The target is a MIP18 family-like domain-containing protein from the TACK group.

Target sequence: MSQQTKIDKEEIKKRVIEEVLKKVSDPEIPISVWDLGLVYDVDVTDDGVVKIKMTLTSPACPAGGQILWQIVNMAKQIPGVKDVDIDLTFDPPWTPFKMKEEGRKKYKELFGYDIVEEYKAKYGSEEGYLRAMGYID

Starting minibinder sequence: MEVRLRGPLSGRQLRAMFLSFLPFFKEVLKKNDDDDDDDDDDDDIEELREFFREILKVFEKKLSKEDAEELRALYDEVEQ

Backbone model:
Amino acid sequence: MSQQTKIDKEEIKKRVIEEVLKKVSDPEIPISVWDLGLVYDVDVTDDGVVKIKMTLTSPACPAGGQILWQIVNMAKQIPGVKDVDIDLTFDPPWTPFKMKEEGRKKYKELFGYDIVEEYKAKYGSEEGYLRAMGYID
Amino acid sequence: MEVRLRGPLSGRQLRAMFLSFLPFFKEVLKKNDDDDDDDDDDDDIEELREFFREILKVFEKKLSKEDAEELRALYDEVEQ
């Protein structure tokens, strides 16, 4: 039976972030996609379509399909969600500078150093890194 | 469900990305063949097939004819 009642888009968005995006991890960097800063935007339409704009740590991420499927499947289980649309983008590409504070702390715990400070020392900034790698002029 | 793929990706990167997705799809289909007591599997499998068809459609649009034909053949093998 189709429900045509007005949904609480902000509550759905909150649950997508807390119950899905903070729970699905990259197995190579076992930190959630949210804390890694892989999620660029989350929106919910009036009719309950969740729209997620996101990236992966690289285009060749071997778990990319599994990550995307987990997100779709888990988000569809949230009451009020009719469907899930994915906008997978590598523009801009992911960099360690995009990690949330919590992700950056977890990265340091896992790998023993602060990758953002290392990149700052070498490239100055995210923009400096992107220029050095040829992503921007 | 709608899937979009954006960004400056080479054909080699696109092919590698699709190939990274394919073992996951195969593994789920293989496990379903071995399990004969779970009725929910048929609905989940159809949703996974729809998801993978959307992925394939996006990648075919961005690849050369030769690479797209190769990926379609690999996809067809998984569906059989």

The structures and binding effects described here, however plausible, are computed predictions rather than measurements.

The first variant changed the binder's S to V at position 20 and F to M at position 21, and was predicted to hurt binding severely. In the starting design's first helix, S20 had hydrogen-bonded to the backbone of target C61, while F21 lay against target G64, G65 and L68. Valine has no hydroxyl, and methionine lacks a flat ring to cover the surface that glycines expose. Either loss may have mattered, but the variant could not be placed reliably on the target.

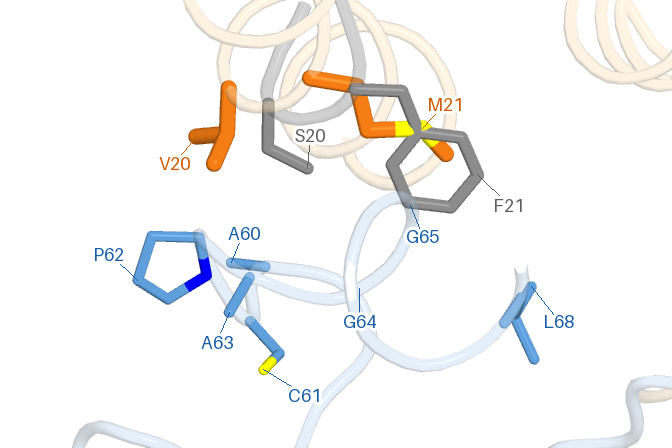
S to V at position 20 and F to M at position 21 near target C61, G64, G65 and L68, with old side chains gray, new ones orange and target residues blue. Only one of the repeated predictions is pictured each time, with dashes for its possible hydrogen bonds; the description keeps to bonds found in a majority of the models.

Substituting L to I at position 9 and M to N at position 17 weakened the modelled interface. The binder's loop residue L9 and helical M17 had both rested against target P59 and F90. Isoleucine branches closer to the backbone, and asparagine is short and polar, so the pair may have covered this nonpolar patch less well. The variant's binding geometry remained uncertain.

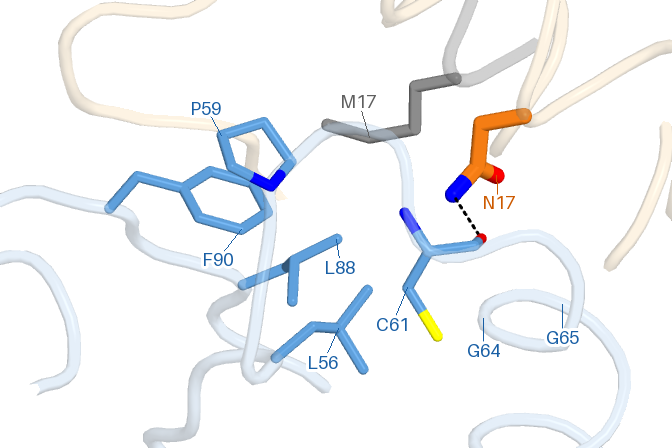
M to N at position 17, with target P59, C61 and F90.

R to T at position 6, together with S to R at position 20, boosted predicted affinity. On the binder's strand, R6 had formed a salt bridge with target D87 but also stood near the positive target K53. Threonine gave up both interactions, kept the backbone hydrogen bonds to target L88 and F90, and hydrogen-bonded to target T89. The longer R20 bonded to the backbone of target A60 instead of C61, and binder R4 gained contact with target D87. Either substitution could have supplied the benefit, and this variant became the parent.

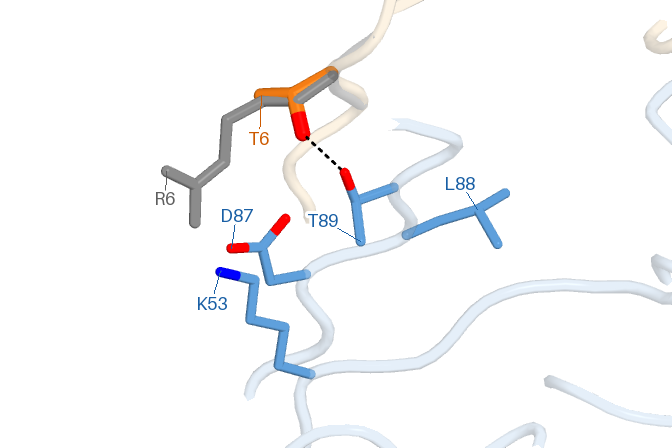
R to T at position 6, with target K53, D87, L88 and T89.

The change of E to Y at position 2 and T to S at position 6 was computed to hurt binding. Tyrosine removed a negative charge near target D85, but the backbone hydrogen bond to that residue was lost too. S6 hydrogen-bonded to both D87 and T89 of the target, and binder E47 gained a salt bridge with target K76. These apparent gains left the decline without a clear explanation, and the parent was retained.

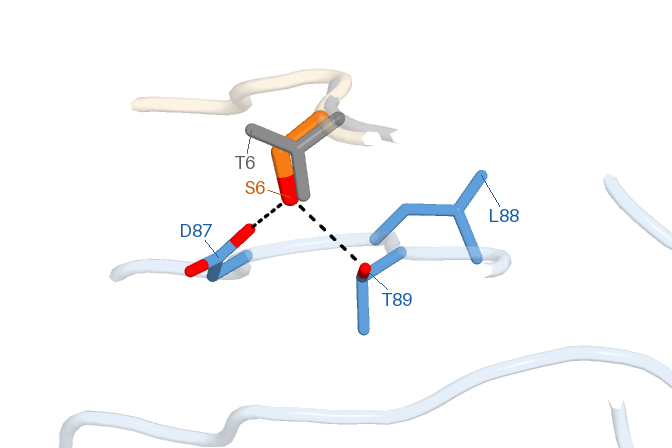
T to S at position 6, with target D87, L88 and T89.

According to the model, T to E at position 6 and E to D at position 47 strengthened the interface. In the binder's second helix, D47 kept its predecessor's contact with target W69 and added a salt bridge to target K76. E6 preserved the strand pairing, although it lost the hydrogen bond to target T89 and brought a like charge near target D87. The salt bridge may have outweighed that cost, though it had not been enough in the preceding variant. Both substitutions passed into the new parent.

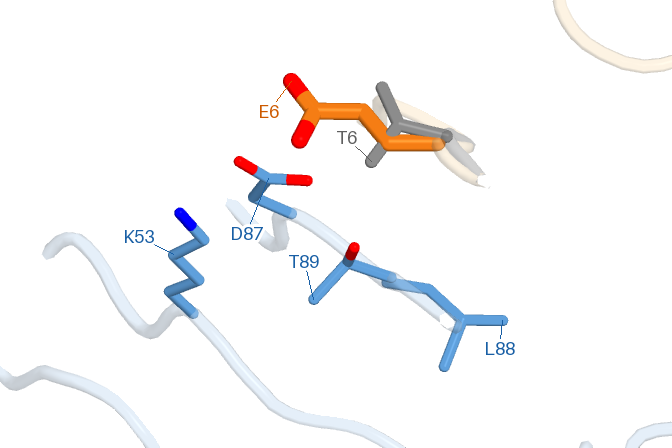
T to E at position 6, with target K53, D87 and T89.

Substituting R to V at position 4 and F to T at position 21 greatly compromised predicted affinity. Binder R4 had paired through its backbone with target I86 and L88 and lain against target D87. Valine suits strands but has no positive charge to complement that aspartate, and threonine could hardly cover as much of the target helix as F21 had. No dependable bound structure emerged to test these explanations.

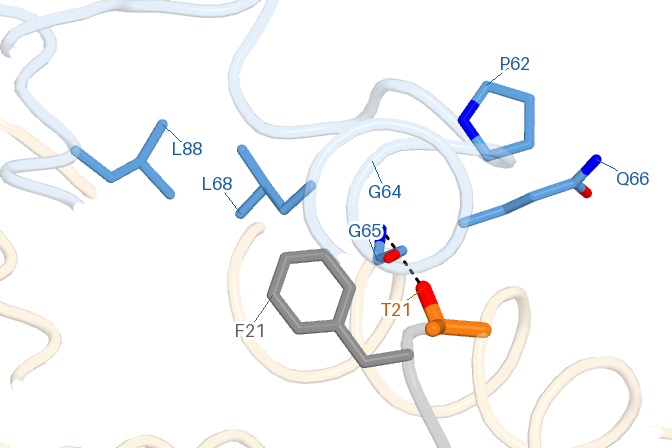
F to T at position 21, with target G64, G65 and L68.

The change of E to P at position 6 and G to M at position 7 was expected to hurt binding badly. Binder E6 had made backbone hydrogen bonds with target L88 and F90, and the loop residue G7 only grazed target F90 and D91. Proline has no amide hydrogen to donate, so it probably disrupted the pairing, while methionine may have restricted the loop. How this variant would sit on the target was unresolved.

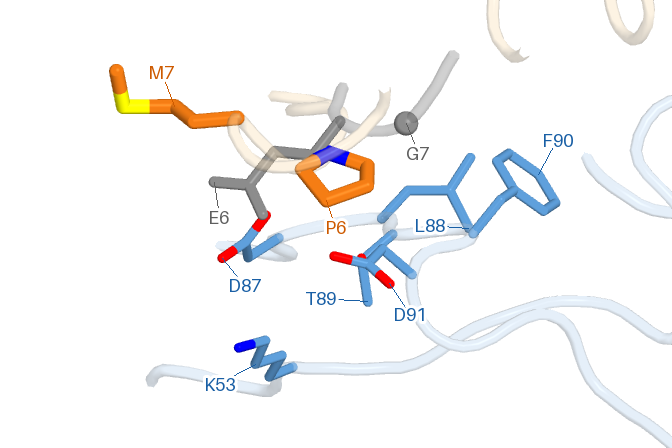
E to P at position 6 and G to M at position 7, with target L88, F90 and D91.

With V to L at position 3 and L to V at position 5, the modelled interface weakened. In the binder's strand, L3 made fuller contact with target I86 than valine had. However, L5 had touched both L88 and F90 of the target, and the shorter V5 reached only L88. Losing the aromatic neighbor plausibly cost more than position 3 gained.

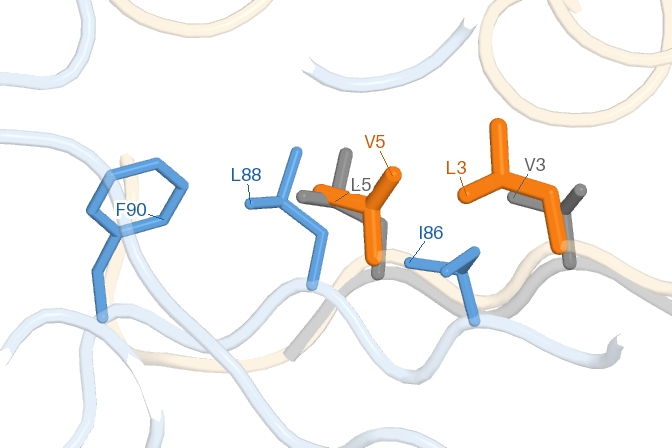
V to L at position 3 and L to V at position 5, with target I86, L88 and F90.

M to Y at position 1, combined with R to Q at position 20, sharply reduced predicted affinity. Binder M1 had made a backbone hydrogen bond to target D83, and R20 had bonded to the backbone of target A60. Tyrosine may have crowded the start of the strand, or the shorter, neutral glutamine may have served the target loop less well. The model gave no trustworthy arrangement to settle the matter.

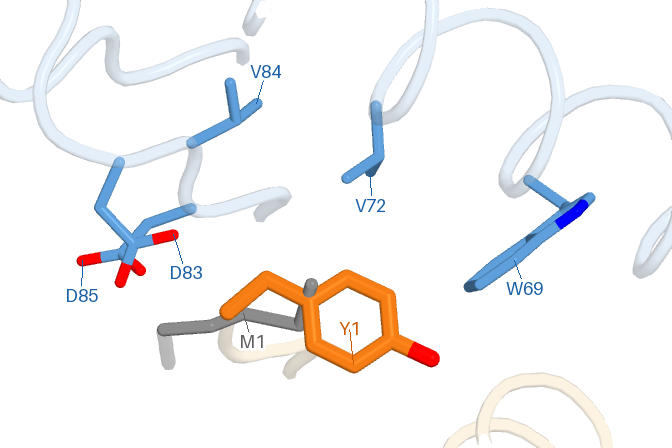
M to Y at position 1, with target V72, D83 and V84.

The change of E to D at position 6 and D to E at position 44 was predicted to help binding. Both substitutions preserved charge and altered reach. The shorter D6 kept the strand pairing and contact with target T89, but its charge no longer lay close to target D87. In the second helix, D44 had scarcely reached target W69 and N73, whereas E44 lay against N73 and hydrogen-bonded to it. Both adjustments made chemical sense, and they were carried forward together as the parent.

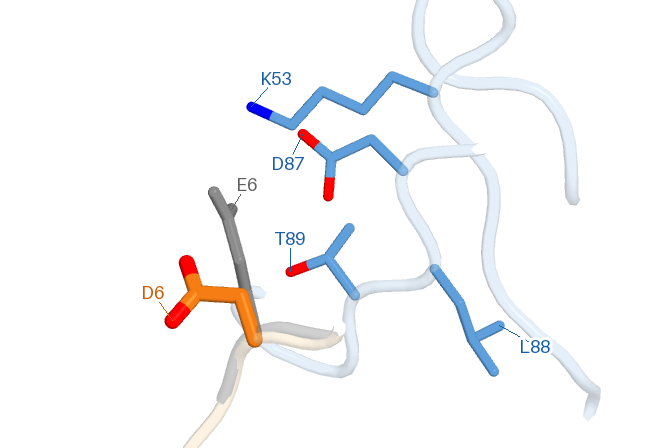
E to D at position 6, with target K53, D87 and T89.

The model indicated that L to V at position 5 and E to L at position 44 weakened the interface. Binder V5 again fell short of target F90. L44 lay against target W69 and N73, but its hydrocarbon side chain could not hydrogen-bond to the asparagine. The added contact with W69 apparently did not repay these losses.

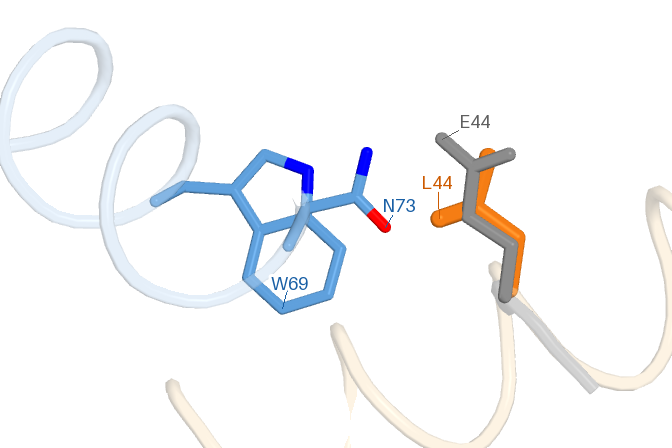
E to L at position 44, with target W69 and N73.

Substituting F to Y at position 21 and F to M at position 24 severely compromised computed affinity. These binder rings had covered the target helix, with F24 against target G65, Q66 and W69. A hydroxyl at position 21 may have been hard to accommodate in such close quarters, and methionine removed the aromatic face at position 24. The variant's placement was too uncertain to distinguish these possibilities.

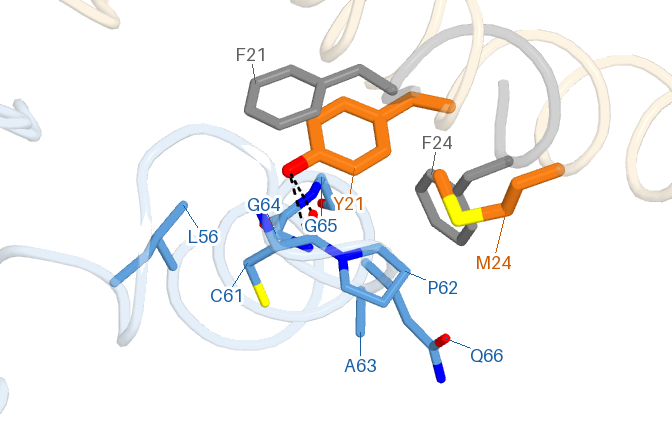
F to Y at position 21 and F to M at position 24, with target G64, G65 and Q66.

The change of L to G at position 9 and E to Y at position 44 was predicted to hurt binding greatly. Glycine removed the side chain that had met target P59 and F90 and probably loosened the binder's loop. Tyrosine put a bulky ring where glutamate had hydrogen-bonded to target N73. No reliable complex was obtained, so these causes remained conjectural.

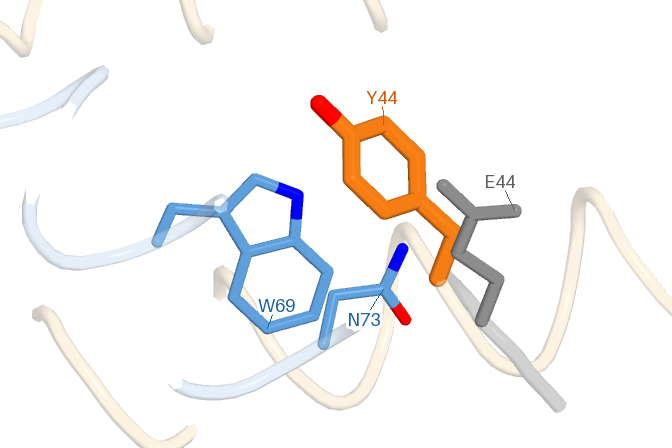
E to Y at position 44, with target W69 and N73, shown with the variant superimposed on the parent's pose.

In the model, R to K at position 4 and L to Y at position 5 weakened the interface considerably. The parent's R4 had formed a salt bridge with target D87, which lysine failed to keep despite its charge. Y5 still touched target L88 and F90, but binder E2, D6 and F21 lost their close fit against target D85, T89 and L68, respectively. The larger ring may have nudged the binder out of position.

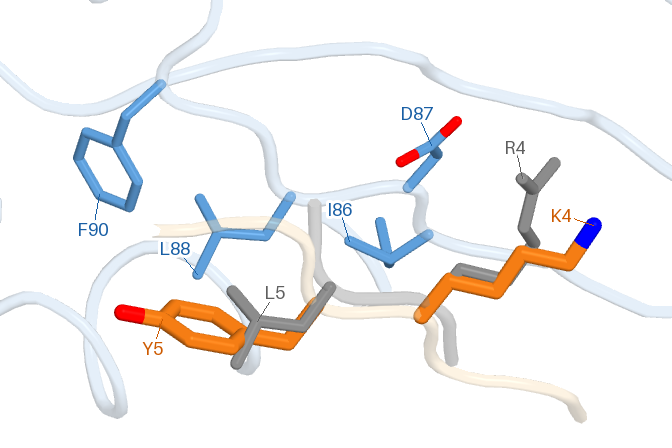
R to K at position 4 and L to Y at position 5, with target D87, L88 and F90.

R to H at position 4, with L to N at position 48, lowered predicted affinity steeply. Histidine preserved the strand pairing but not the salt bridge to target D87. In the second helix, polar N48 only brushed target W69, against which leucine had rested. Binder V28 gained contact with W69, but E44 lost its hold on target N73 and E2 fitted less closely against target D85. Both the strand and the helix thus seemed to have suffered.

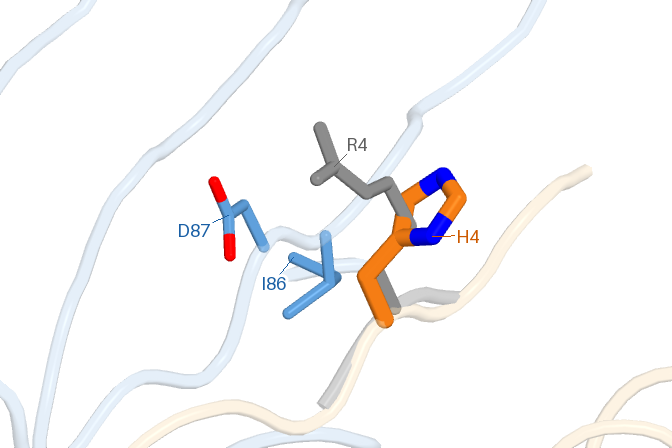
R to H at position 4, with target I86 and D87.

The change of L to V at position 5 and L to F at position 9 was computed to hurt binding substantially. Binder V5 once more lost target F90, while F9 retained leucine's contacts with target P59 and F90. A larger neighbor therefore did not compensate for the shortened side chain, although the contacts did not explain the size of the decline.

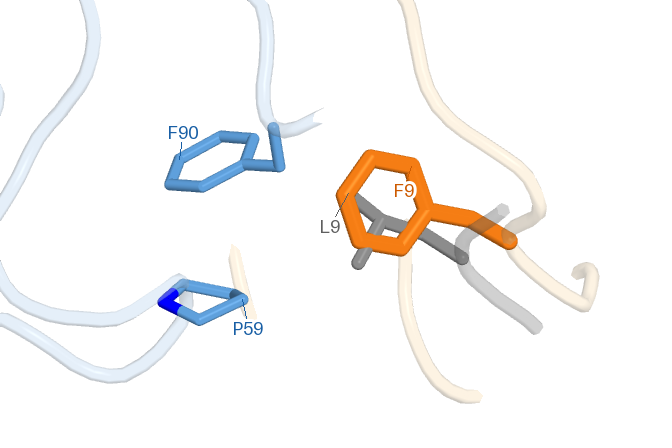
L to F at position 9, with target P59 and F90.

Substituting E to K at position 2 and D to E at position 6 greatly weakened the modelled interface. Binder K2 removed the like charge beside target D85 and kept the backbone bonds, but formed no salt bridge. E6 restored the like charge near target D87. That repulsion may have contributed, but an earlier parent had tolerated it, and the contacts did not account for so large a loss.

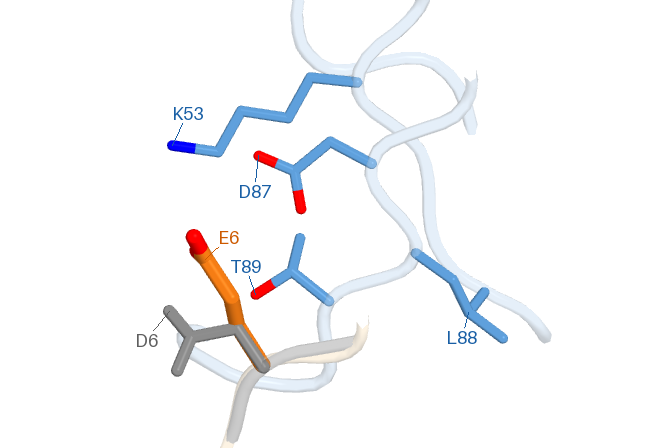
D to E at position 6, with target K53, D87 and T89.

M to A at position 1, together with E to V at position 2, strongly compromised expected affinity. Binder A1 gained contact with target V72, and V2 exchanged its backbone bond to target D85 for pairing with target V84. Farther away, binder L5 lost target F90, E44 fitted less closely against target N73, D47 lost its salt bridge to target K76, and D6 came near the like-charged target D87. A local rearrangement appeared to have spread across the interface.

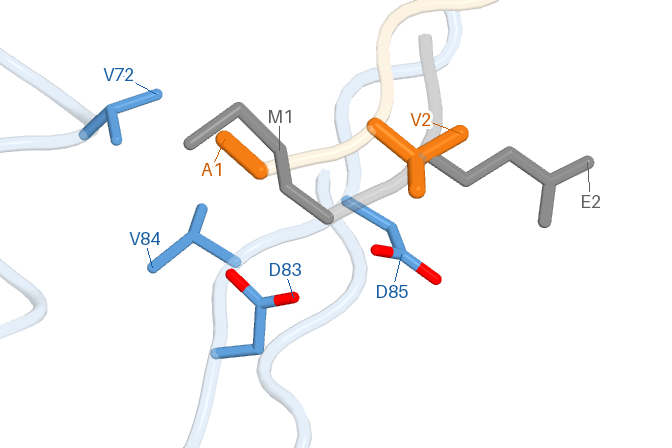
M to A at position 1 and E to V at position 2, with target V72, D83, V84 and D85.

The best design overall was the parent that combined R to D at position 6, S to R at position 20, D to E at position 44 and E to D at position 47. It was predicted to bind far better than the starting design, and its interface was modelled with confidence.

Final sequence: MEVRLDGPLSGRQLRAMFLRFLPFFKEVLKKNDDDDDDDDDDDEIEDLREFFREILKVFEKKLSKEDAEELRALYDEVEQ

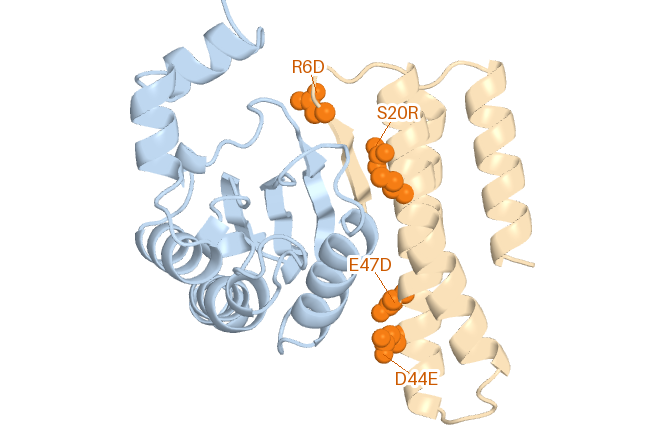
The final complex, with the target pale blue, the binder pale orange and side chains that differ from the start shown as orange spheres.

The predictions favored a binder that paired a strand with target I86, L88 and F90 through the backbone at positions 2, 4 and 6. Along it, they preferred arginine at position 4 to bridge to target D87, leucine at position 5 to reach target L88 and F90, and a short aspartate at position 6. Nonpolar contact came from binder L9 and M17 against target P59 and F90, F21 and F24 over the target helix around G65, and L48 and the unvaried F51 against target W69. Around these, the favored polar side chains were R20 for the backbone of target P59 and A60, E44 for target N73 and D47 for target K76.

Because substitutions always came in pairs, these preferences were inferences. The predictions argued against proline in the paired strand, valine or tyrosine at position 5, replacement of F21 or F24, and small or polar residues at the nonpolar contacts. They also favored leaving binder M1 and E2 alone: every variant that replaced E2 fared worse, even though this removed a like charge beside target D85.